# A nanobody against phenylalanyl-tRNA synthetase subunit alpha

The target was phenylalanyl-tRNA synthetase subunit alpha from Cytophagales, possibly a single domain of it: MKKDINFPQIEDVFVSVVKDDEGWKVYLLNRTDKSLETVMVTSKGYGVKDGKEQKTSVLRHMMPKIEAGEYALVEPIAEEVFHLNNEYWVSFFIDGQLYDKKYIFVPETIIKENLSFIPELKLQGVLHQ

The starting binder was a 114-residue nanobody: DVQLQESGGGLVQAGGSLRLSCAASGSTNSLSSWGWWRQAPGKEREFVARIYVGGLTLLADSVKGRFTISIDSAENTLALQMNRLKPEDTAVYYCFAQLENRYWGQGTQVTVSS

The predicted pose of the binder on its target:
Amino acid sequence: MKKDINFPQIEDVFVSVVKDDEGWKVYLLNRTDKSLETVMVTSKGYGVKDGKEQKTSVLRHMMPKIEAGEYALVEPIAEEVFHLNNEYWVSFFIDGQLYDKKYIFVPETIIKENLSFIPELKLQGVLHQ
Amino acid sequence: DVQLQESGGGLVQAGGSLRLSCAASGSTNSLSSWGWWRQAPGKEREFVARIYVGGLTLLADSVKGRFTISIDSAENTLALQMNRLKPEDTAVYYCFAQLENRYWGQGTQVTVSS
């Protein structure tokens, strides 16, 4: 009977774009109380500039495990792509259950006005909820 | 370097309370978070609670509403107030601190009898 089907949801895994002394970087933050196993992140950028469609390469990242309350570097990101949609499709397992979520930083998301303190990294960044 | 020393463990009846403390010595200026993990006999170690600089706290679902994590800055200690304890809370409780490196205490035993 289908009334008991639960779709997995996760609310405490975040993607953040932060600035440090070396430039901008994208991090995955595990704010759950569980380990994330076999974490996969697929990143791509897309949009329009000067009337022309632009796309970035599609990059894939694998992280074997991110413990509760930990974080992992996904990739550096350059300001030259901030005018694009920057999409991060994240999947992982918690206790054998698959989860995935898509995070999209649309244009005008990664700007000074949207910076806030990211406690895990002690850096300023934009947190995608 | 940081060294961590747990205290406050012991034997308590179900429904009771304990307060664990973790004293930090050494340089804690670059501390980003600290917290507690636990390990019951024959089980994988398990996250309990973490508190970050700036006050964000994370608690395991199994302890929400019963445990409270806090910092005493004047004493440079981390505390875990454990209320309404259950036999399932029986474990060795380890303090950890996250700086550039992660540091661990030696553990304190908590035993909850029925």
């Amino acid at each position: 009977m289908k009334k008991d089907i639960n779709f997995p949801q996760i609310e405490d895994v975040f993607v953040s774009v932060v600035k440090d002394d070396e430039g901008w970087k994208v991090y995955l933050l595990n704010r759950t109380d569980k380990s994330l196993e076999t974490v996969m992140v697929t990143s791509k950028g897309y949009g329009v500039k000067d009337g022309k469609e632009q796309k970035t390469s599609v990059l894939r990242h694998m992280m074997p495990k991110i413990e509760a309350g930990e974080y992992a570097l996904v990739e550096p990101i350059a300001e030259e792509v901030f005018h694009l949609n920057n999409e991060y499709w994240v999947s992982f397992f918690i206790d054998g259950q698959l989860y995935d979520k898509k995070y999209i930083f649309v244009p005008e998301t990664i700007i000074k006005e949207n910076l806030s303190f990211i406690p895990e990294l002690k850096l300023q960044g934009v947190l995608h909820q | 370097d940081v060294q961590l020393q747990e205290s406050g463990g012991g034997l308590v009846q179900a429904g009771g309370s304990l307060r664990l403390s973790c004293a930090a010595s050494g340089s804690t200026n670059s501390l980003s978070s600290w917290g507690w993990w636990r390990q019951a006999p024959g089980k994988e170690r398990e996250f309990v609670a973490r508190i970050y600089v700036g006050g964000l706290t994370l608690l395991a679902d199994s302890v929400k509403g019963r445990f409270t994590i806090s910092i005493d800055s004047a004493e440079n200690t981390l505390a875990l107030q454990m209320n309404r304890l259950k036999p399932e809370d029986t474990a060795v409780y380890y303090c950890f601190a996250q700086l550039e490196n992660r540091y661990w205490g030696q553990g304190t035993q908590v035993t909850v009898s029925s």

The target site examined here comprised R31, T32, D33, E67 and A68 in loops, G69, E70, Y71, F117 and K122 in strands, and the helical P119 and E120. Residues are numbered sequentially along each chain, without an antibody numbering scheme.

All structures and binding outcomes here were computed, and none was measured. Each round made one mutation in the incumbent, the best design up to that point. The first incumbent was the starting nanobody, which had no reliable modelled position on the target.

## The CDR1 and CDR2 loops

Round 1 made Y52F in the binder's CDR2, where the tyrosine had no contacts that could be trusted. The variant ranked lower and was dropped. Phenylalanine kept the ring and gave up the hydroxyl, but with neither design reliably placed, the loss could not be traced to a particular bond.

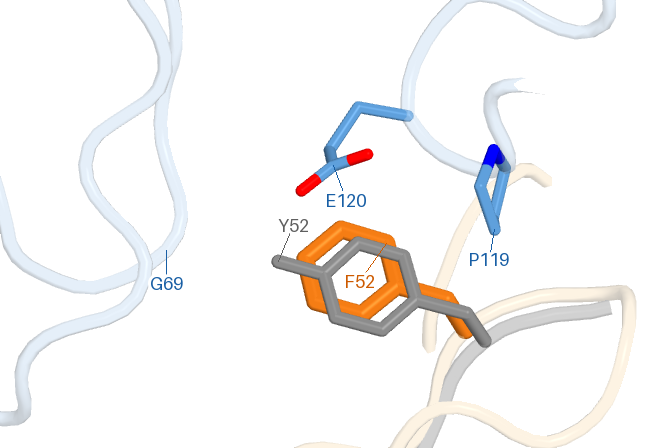
Y52F near target G69, P119 and E120, with the old side chain in gray, the new one in orange and target residues in blue. The close-ups each come from a single predicted structure, whose polar contacts are dashed; the text counts only contacts that most of the models share.

Round 2 turned to CDR1 with L31E, replacing a leucine with no established partner. This mutation was predicted to impair binding. It exchanged a hydrophobic side chain for an acid, and the placement remained too uncertain to show why that mattered.

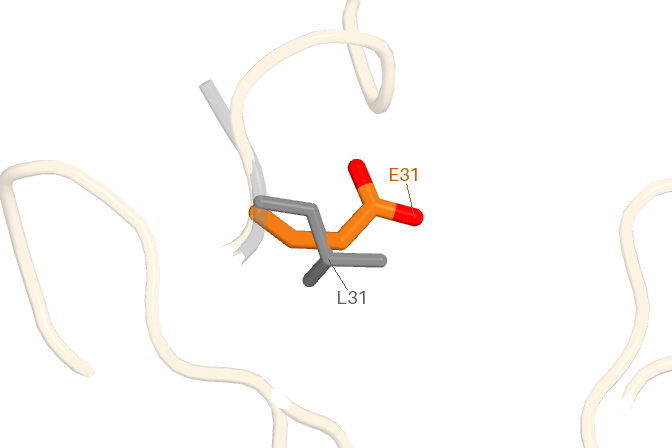
L31E with the old binder laid onto the new pose and no target residue close enough to draw.

In round 3, L58W put a bulky indole in place of a CDR2 leucine whose contacts were unknown. The change was computed to be unfavorable. The added hydrophobic surface produced no dependable binding mode.

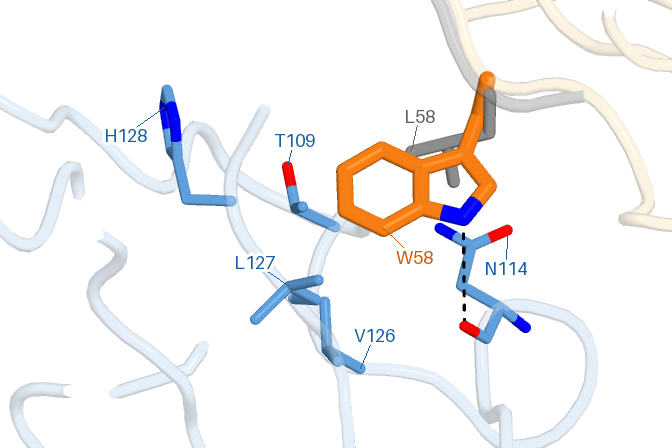
L58W with the old binder laid onto the new pose, near target T109, N114, V126, L127 and H128.

Round 4 tested R50V, at a CDR2 arginine that likewise had no assignable partner. The design was predicted to bind worse. Valine removed a positive charge and most of the side chain's reach, but the docking was still too doubtful to say which counted.

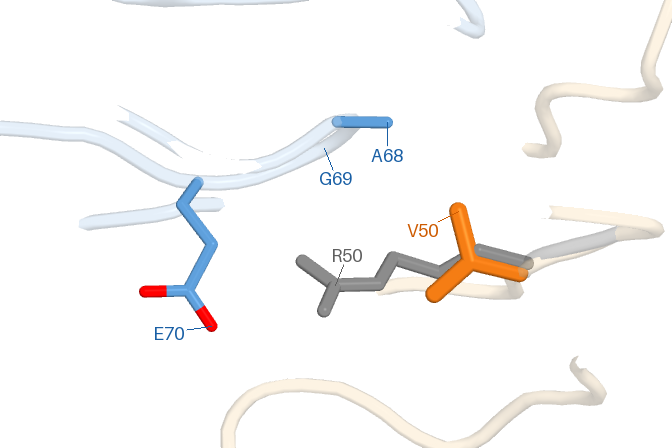
R50V beside target A68, G69 and E70.

Round 5 returned to the binder's tyrosine, its contacts still undefined, with Y52T. Threonine ranked worse. It offered a hydroxyl on a much shorter side chain without a ring, and the nanobody again found no convincing position.

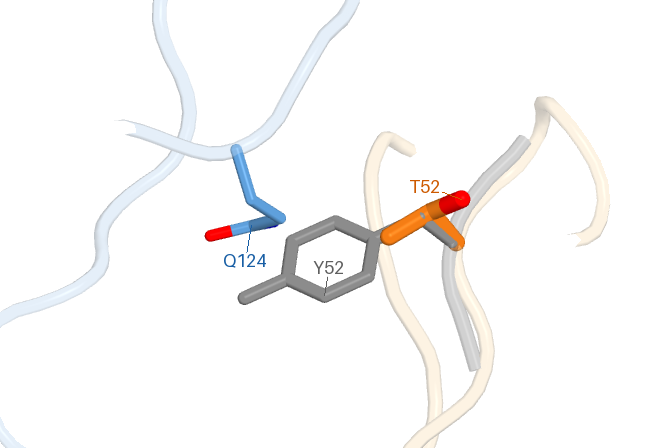
Y52T with the old binder laid onto the new pose, near target Q124.

Y52V, in round 6, replaced the same unplaced tyrosine with a small, branched hydrophobic residue. It too was predicted to impair binding. Valine resembles threonine in shape, so a short side chain had fallen behind whether polar or not, though no trustworthy interface showed why.

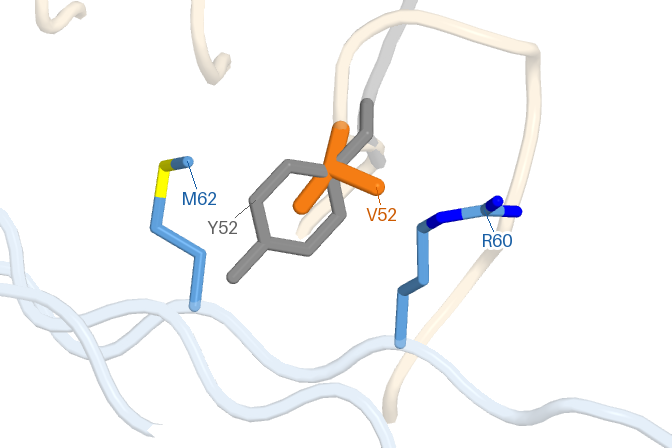
Y52V with the old binder laid onto the new pose, near target R60 and M62.

Round 7 made R50Q, with the arginine's partners still unknown. The variant ranked lower, leaving the starting design as incumbent. Its position on the target was also unresolved. Glutamine can donate hydrogen bonds but, like valine, is neutral and shorter than arginine, which hinted that charge or length mattered here.

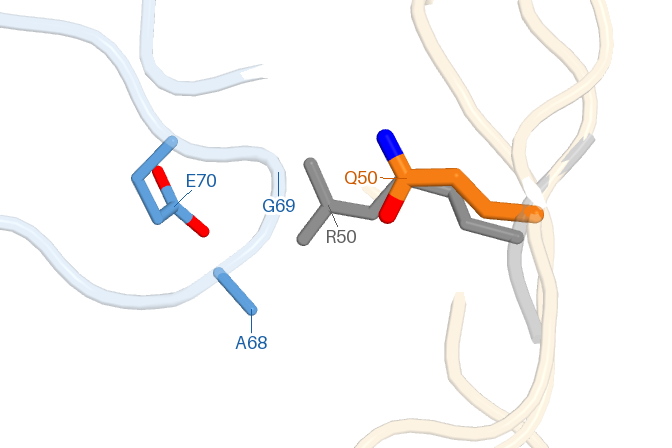
R50Q beside target A68, G69 and E70.

## CDR3

Round 8 made R102K in CDR3, exchanging an arginine with no defined contacts for the other strongly basic residue. The variant was predicted to bind far better and became the incumbent. The nanobody now had a credible pose, in which K102 formed a salt bridge with target E70.

A positive side chain suits a glutamate, but arginine is positive too, so charge alone did not explain the gain. Lysine's slimmer, more flexible tip may have fitted more easily. With a pose in hand, the roles of other binder residues could also be read.

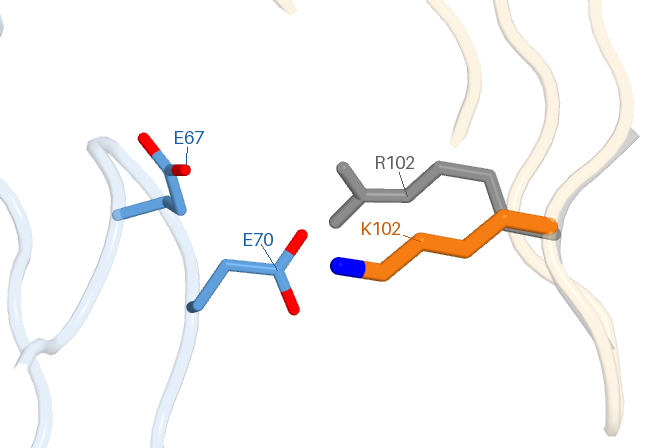
R102K beside target E67 and E70.

## CDR2 at target R31, G69 and P119

Round 9 introduced L58E into the K102 design, where the binder's leucine rested against target R31. The mutation was computed to be strongly unfavorable and was discarded. The nanobody no longer docked reliably. An acid might seem a natural partner for arginine, but arginine also has a hydrocarbon stem and a flat face to pack against. Leucine probably supplied a nonpolar fit that glutamate could not, and the nearby target D33 may have made a negative charge less welcome.

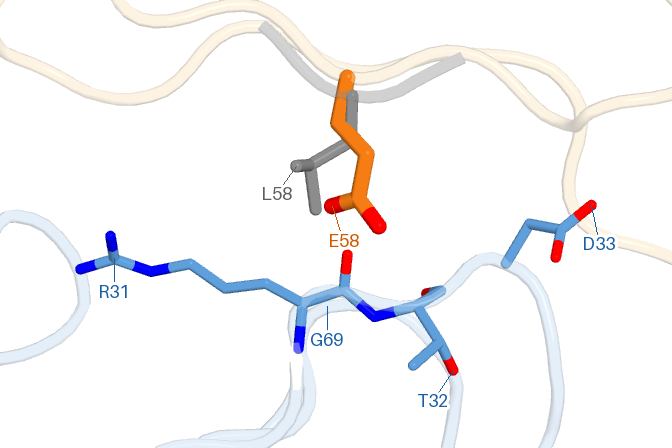
L58E with the variant laid onto the earlier design's pose, near target R31, T32, D33 and G69.

Round 10 tried Y52Q. In the incumbent, the tyrosine hydrogen-bonded to the backbone of target G69 and lay against target P119 and E120. Glutamine ranked far lower, and the pose became uncertain. Its amide can form hydrogen bonds, but it lacks the broad aromatic face that packs well on proline. Tyrosine probably served by providing packing and a bond together.

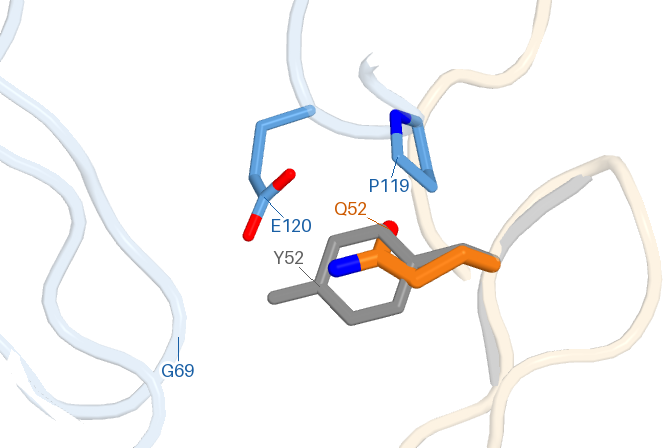
Y52Q with the variant laid onto the earlier design's pose, near target G69, P119 and E120.

In round 11, Y52H put a smaller, polar ring in place of the tyrosine that spanned target G69, P119 and E120. This design was predicted to bind much worse. It also lost its reliable placement. Histidine has both a ring and hydrogen-bonding atoms, but probably could not reach as far. The earlier results with phenylalanine, threonine and valine, though from a poorly placed parent, fitted the same inference: the position favored a full-sized ring with a hydroxyl at its tip.

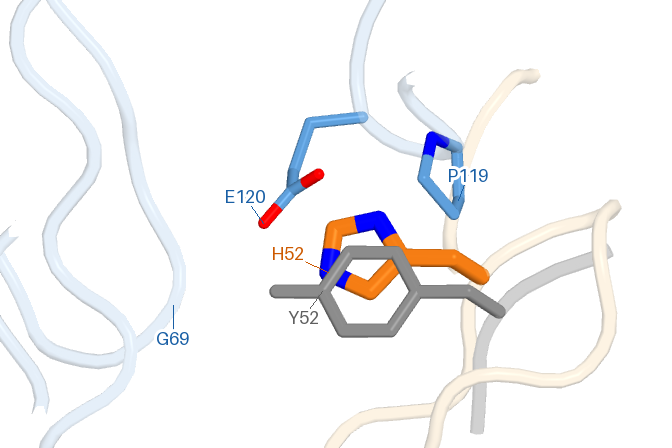
Y52H beside target G69, P119 and E120.

## CDR1 at target K122

Round 12 made N29D in CDR1, where the asparagine only grazed target K122. The ranking was essentially unchanged, and the incumbent stayed. D29 hydrogen-bonded to K122 through its own backbone, but its new carboxylate formed no salt bridge. Placing an acid near a lysine did not ensure that their charges would pair.

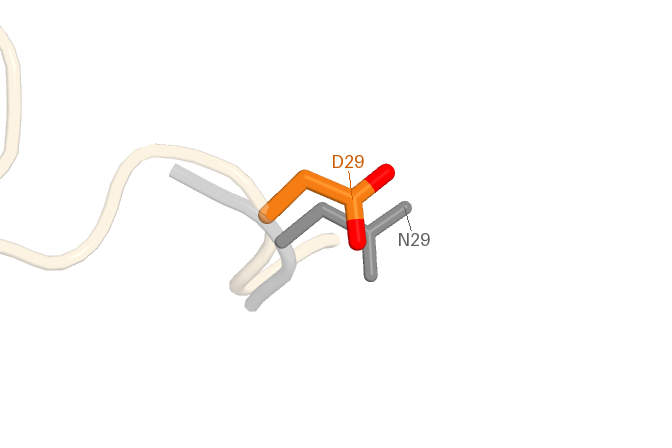
N29D, with no target residue close enough to draw.

Round 13 tested S32P, at a binder serine that packed against target K122. Proline was predicted to impair binding and was not kept. P32 still touched K122, but contacts shifted around it. Binder S30 gained a backbone hydrogen bond to K122 while binder L31 lost its own, and binder V53 came to rest on target F117. Proline restricts the backbone and has no amide hydrogen, so it may have forced a less suitable loop shape that the new contacts did not repay.

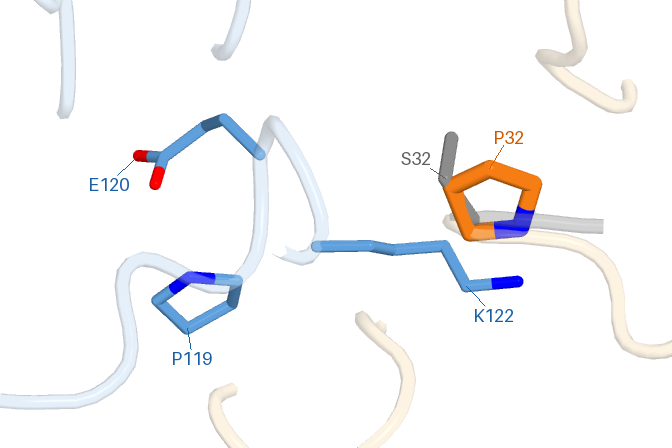
S32P beside target P119, E120 and K122.

Round 14 made L31H, at the binder leucine whose backbone hydrogen-bonded to target K122. The variant ranked about level with the incumbent, which was retained. H31 made only marginal contact with K122, so that bond seemed dispensable. The position was not indifferent to everything, however, since glutamate had ranked lower there in the starting design.

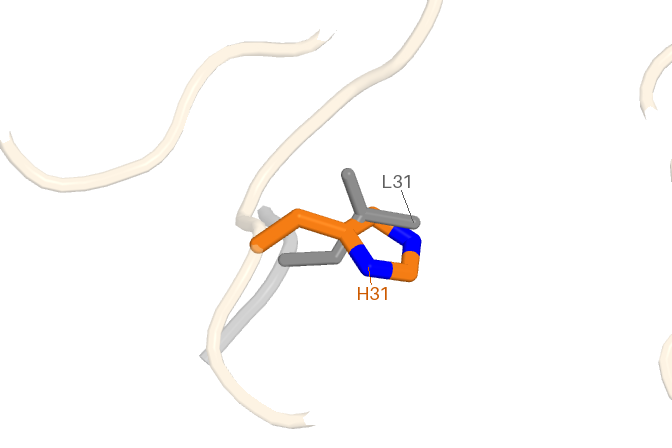
L31H, with no target residue close enough to draw.

## CDR2 and CDR3 around target E70 and R31

Round 15 introduced R50P. The binder's arginine formed a salt bridge with target E70, hydrogen-bonded to the backbone of target A68 and packed against target G69. The mutation was computed to be highly unfavorable, and no dependable pose remained. Proline could supply neither the charge nor the hydrogen bond, and may also have distorted the binder's backbone. Since valine and glutamine had also ranked lower in the starting design, the simplest inference was a need for a long, positive hydrogen-bond donor.

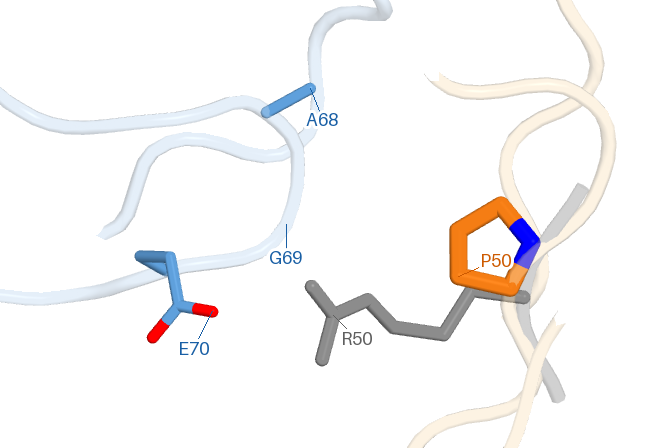
R50P with the variant laid onto the earlier design's pose, near target A68, G69 and E70.

Round 16 made Q98R in CDR3, where the glutamine just brushed target E70. The variant was predicted to bind better and became the incumbent, now carrying both R98 and K102. R98 formed a salt bridge with E70, hydrogen-bonded to target Y71 and packed against both. Binder K102 added a salt bridge to target E67 and packing on E70, while binder L56 lost its contact with target P119. Arginine's extra length and charge probably turned a glancing contact into a useful one, although the adjustment of K102 may have contributed.

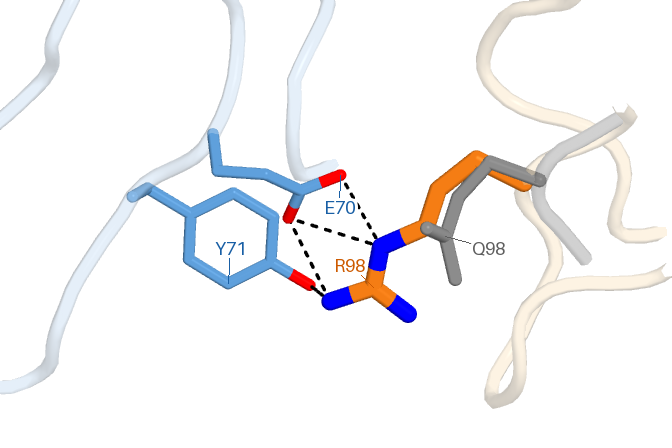
Q98R beside target E70 and Y71.

Round 17 tried L58F, at the CDR2 leucine that lay against target R31. Phenylalanine ranked far worse and was rejected. The nanobody could no longer be placed with confidence. Aromatic rings often stack on arginine, but this one may have been too large or rigid for the space. Together with tryptophan and glutamate, it suggested that the position needed leucine's shape as well as its nonpolar character.

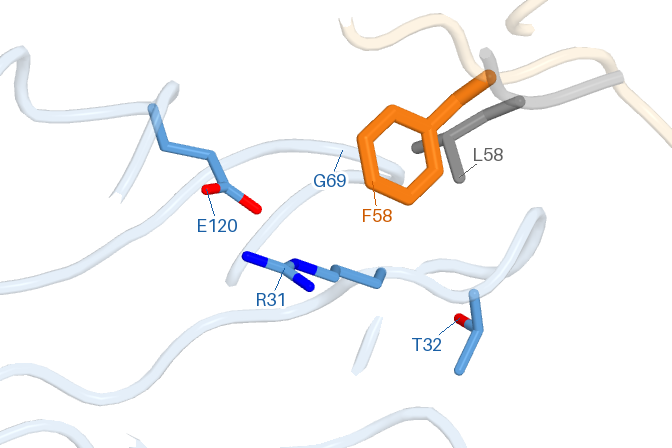
L58F beside target R31, T32, G69 and E120.

## The interface as a whole

The best design overall carried Q98R and R102K: DVQLQESGGGLVQAGGSLRLSCAASGSTNSLSSWGWWRQAPGKEREFVARIYVGGLTLLADSVKGRFTISIDSAENTLALQMNRLKPEDTAVYYCFARLENKYWGQGTQVTVSS

It ranked far higher than the starting nanobody, although its predicted interface was only moderately confident.

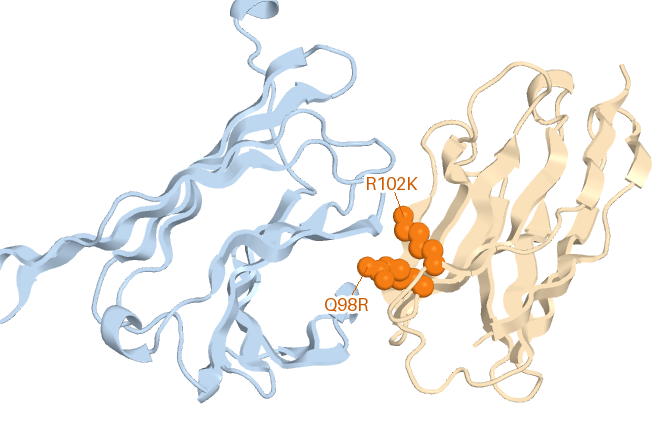
The whole final complex, with the target in pale blue, the binder in pale orange and the side chains that differ from the start as orange spheres.

The predictions favored, above all, positive side chains around the target's E70. Binder R50, R98 and K102 all formed salt bridges with it. R50 also bonded to the backbone of target A68 and G69, R98 to target Y71, and K102 paired with target E67. The particular base mattered, with lysine strongly preferred to arginine at binder position 102.

Beside this charged center, they favored tyrosine at binder position 52, bonding to the backbone of target G69 and packing on G69, P119 and E120. They also favored leucine at binder position 58, which joined binder L56 against target R31.

At the edges, CDR1 met target K122 through the backbones of binder N29 and L31 and the packing of binder S32, and it tolerated N29D and L31H. In the binder's framework, F47 packed on target D33 and A68, and D61 made a backbone hydrogen bond to D33 despite their like charges. Neither framework position was tested.

The predictions argued against neutral replacements for binder R50, loss of the ring or hydroxyl of Y52, aromatic or acidic residues at binder position 58, proline at 32 and, less certainly, glutamate at 31.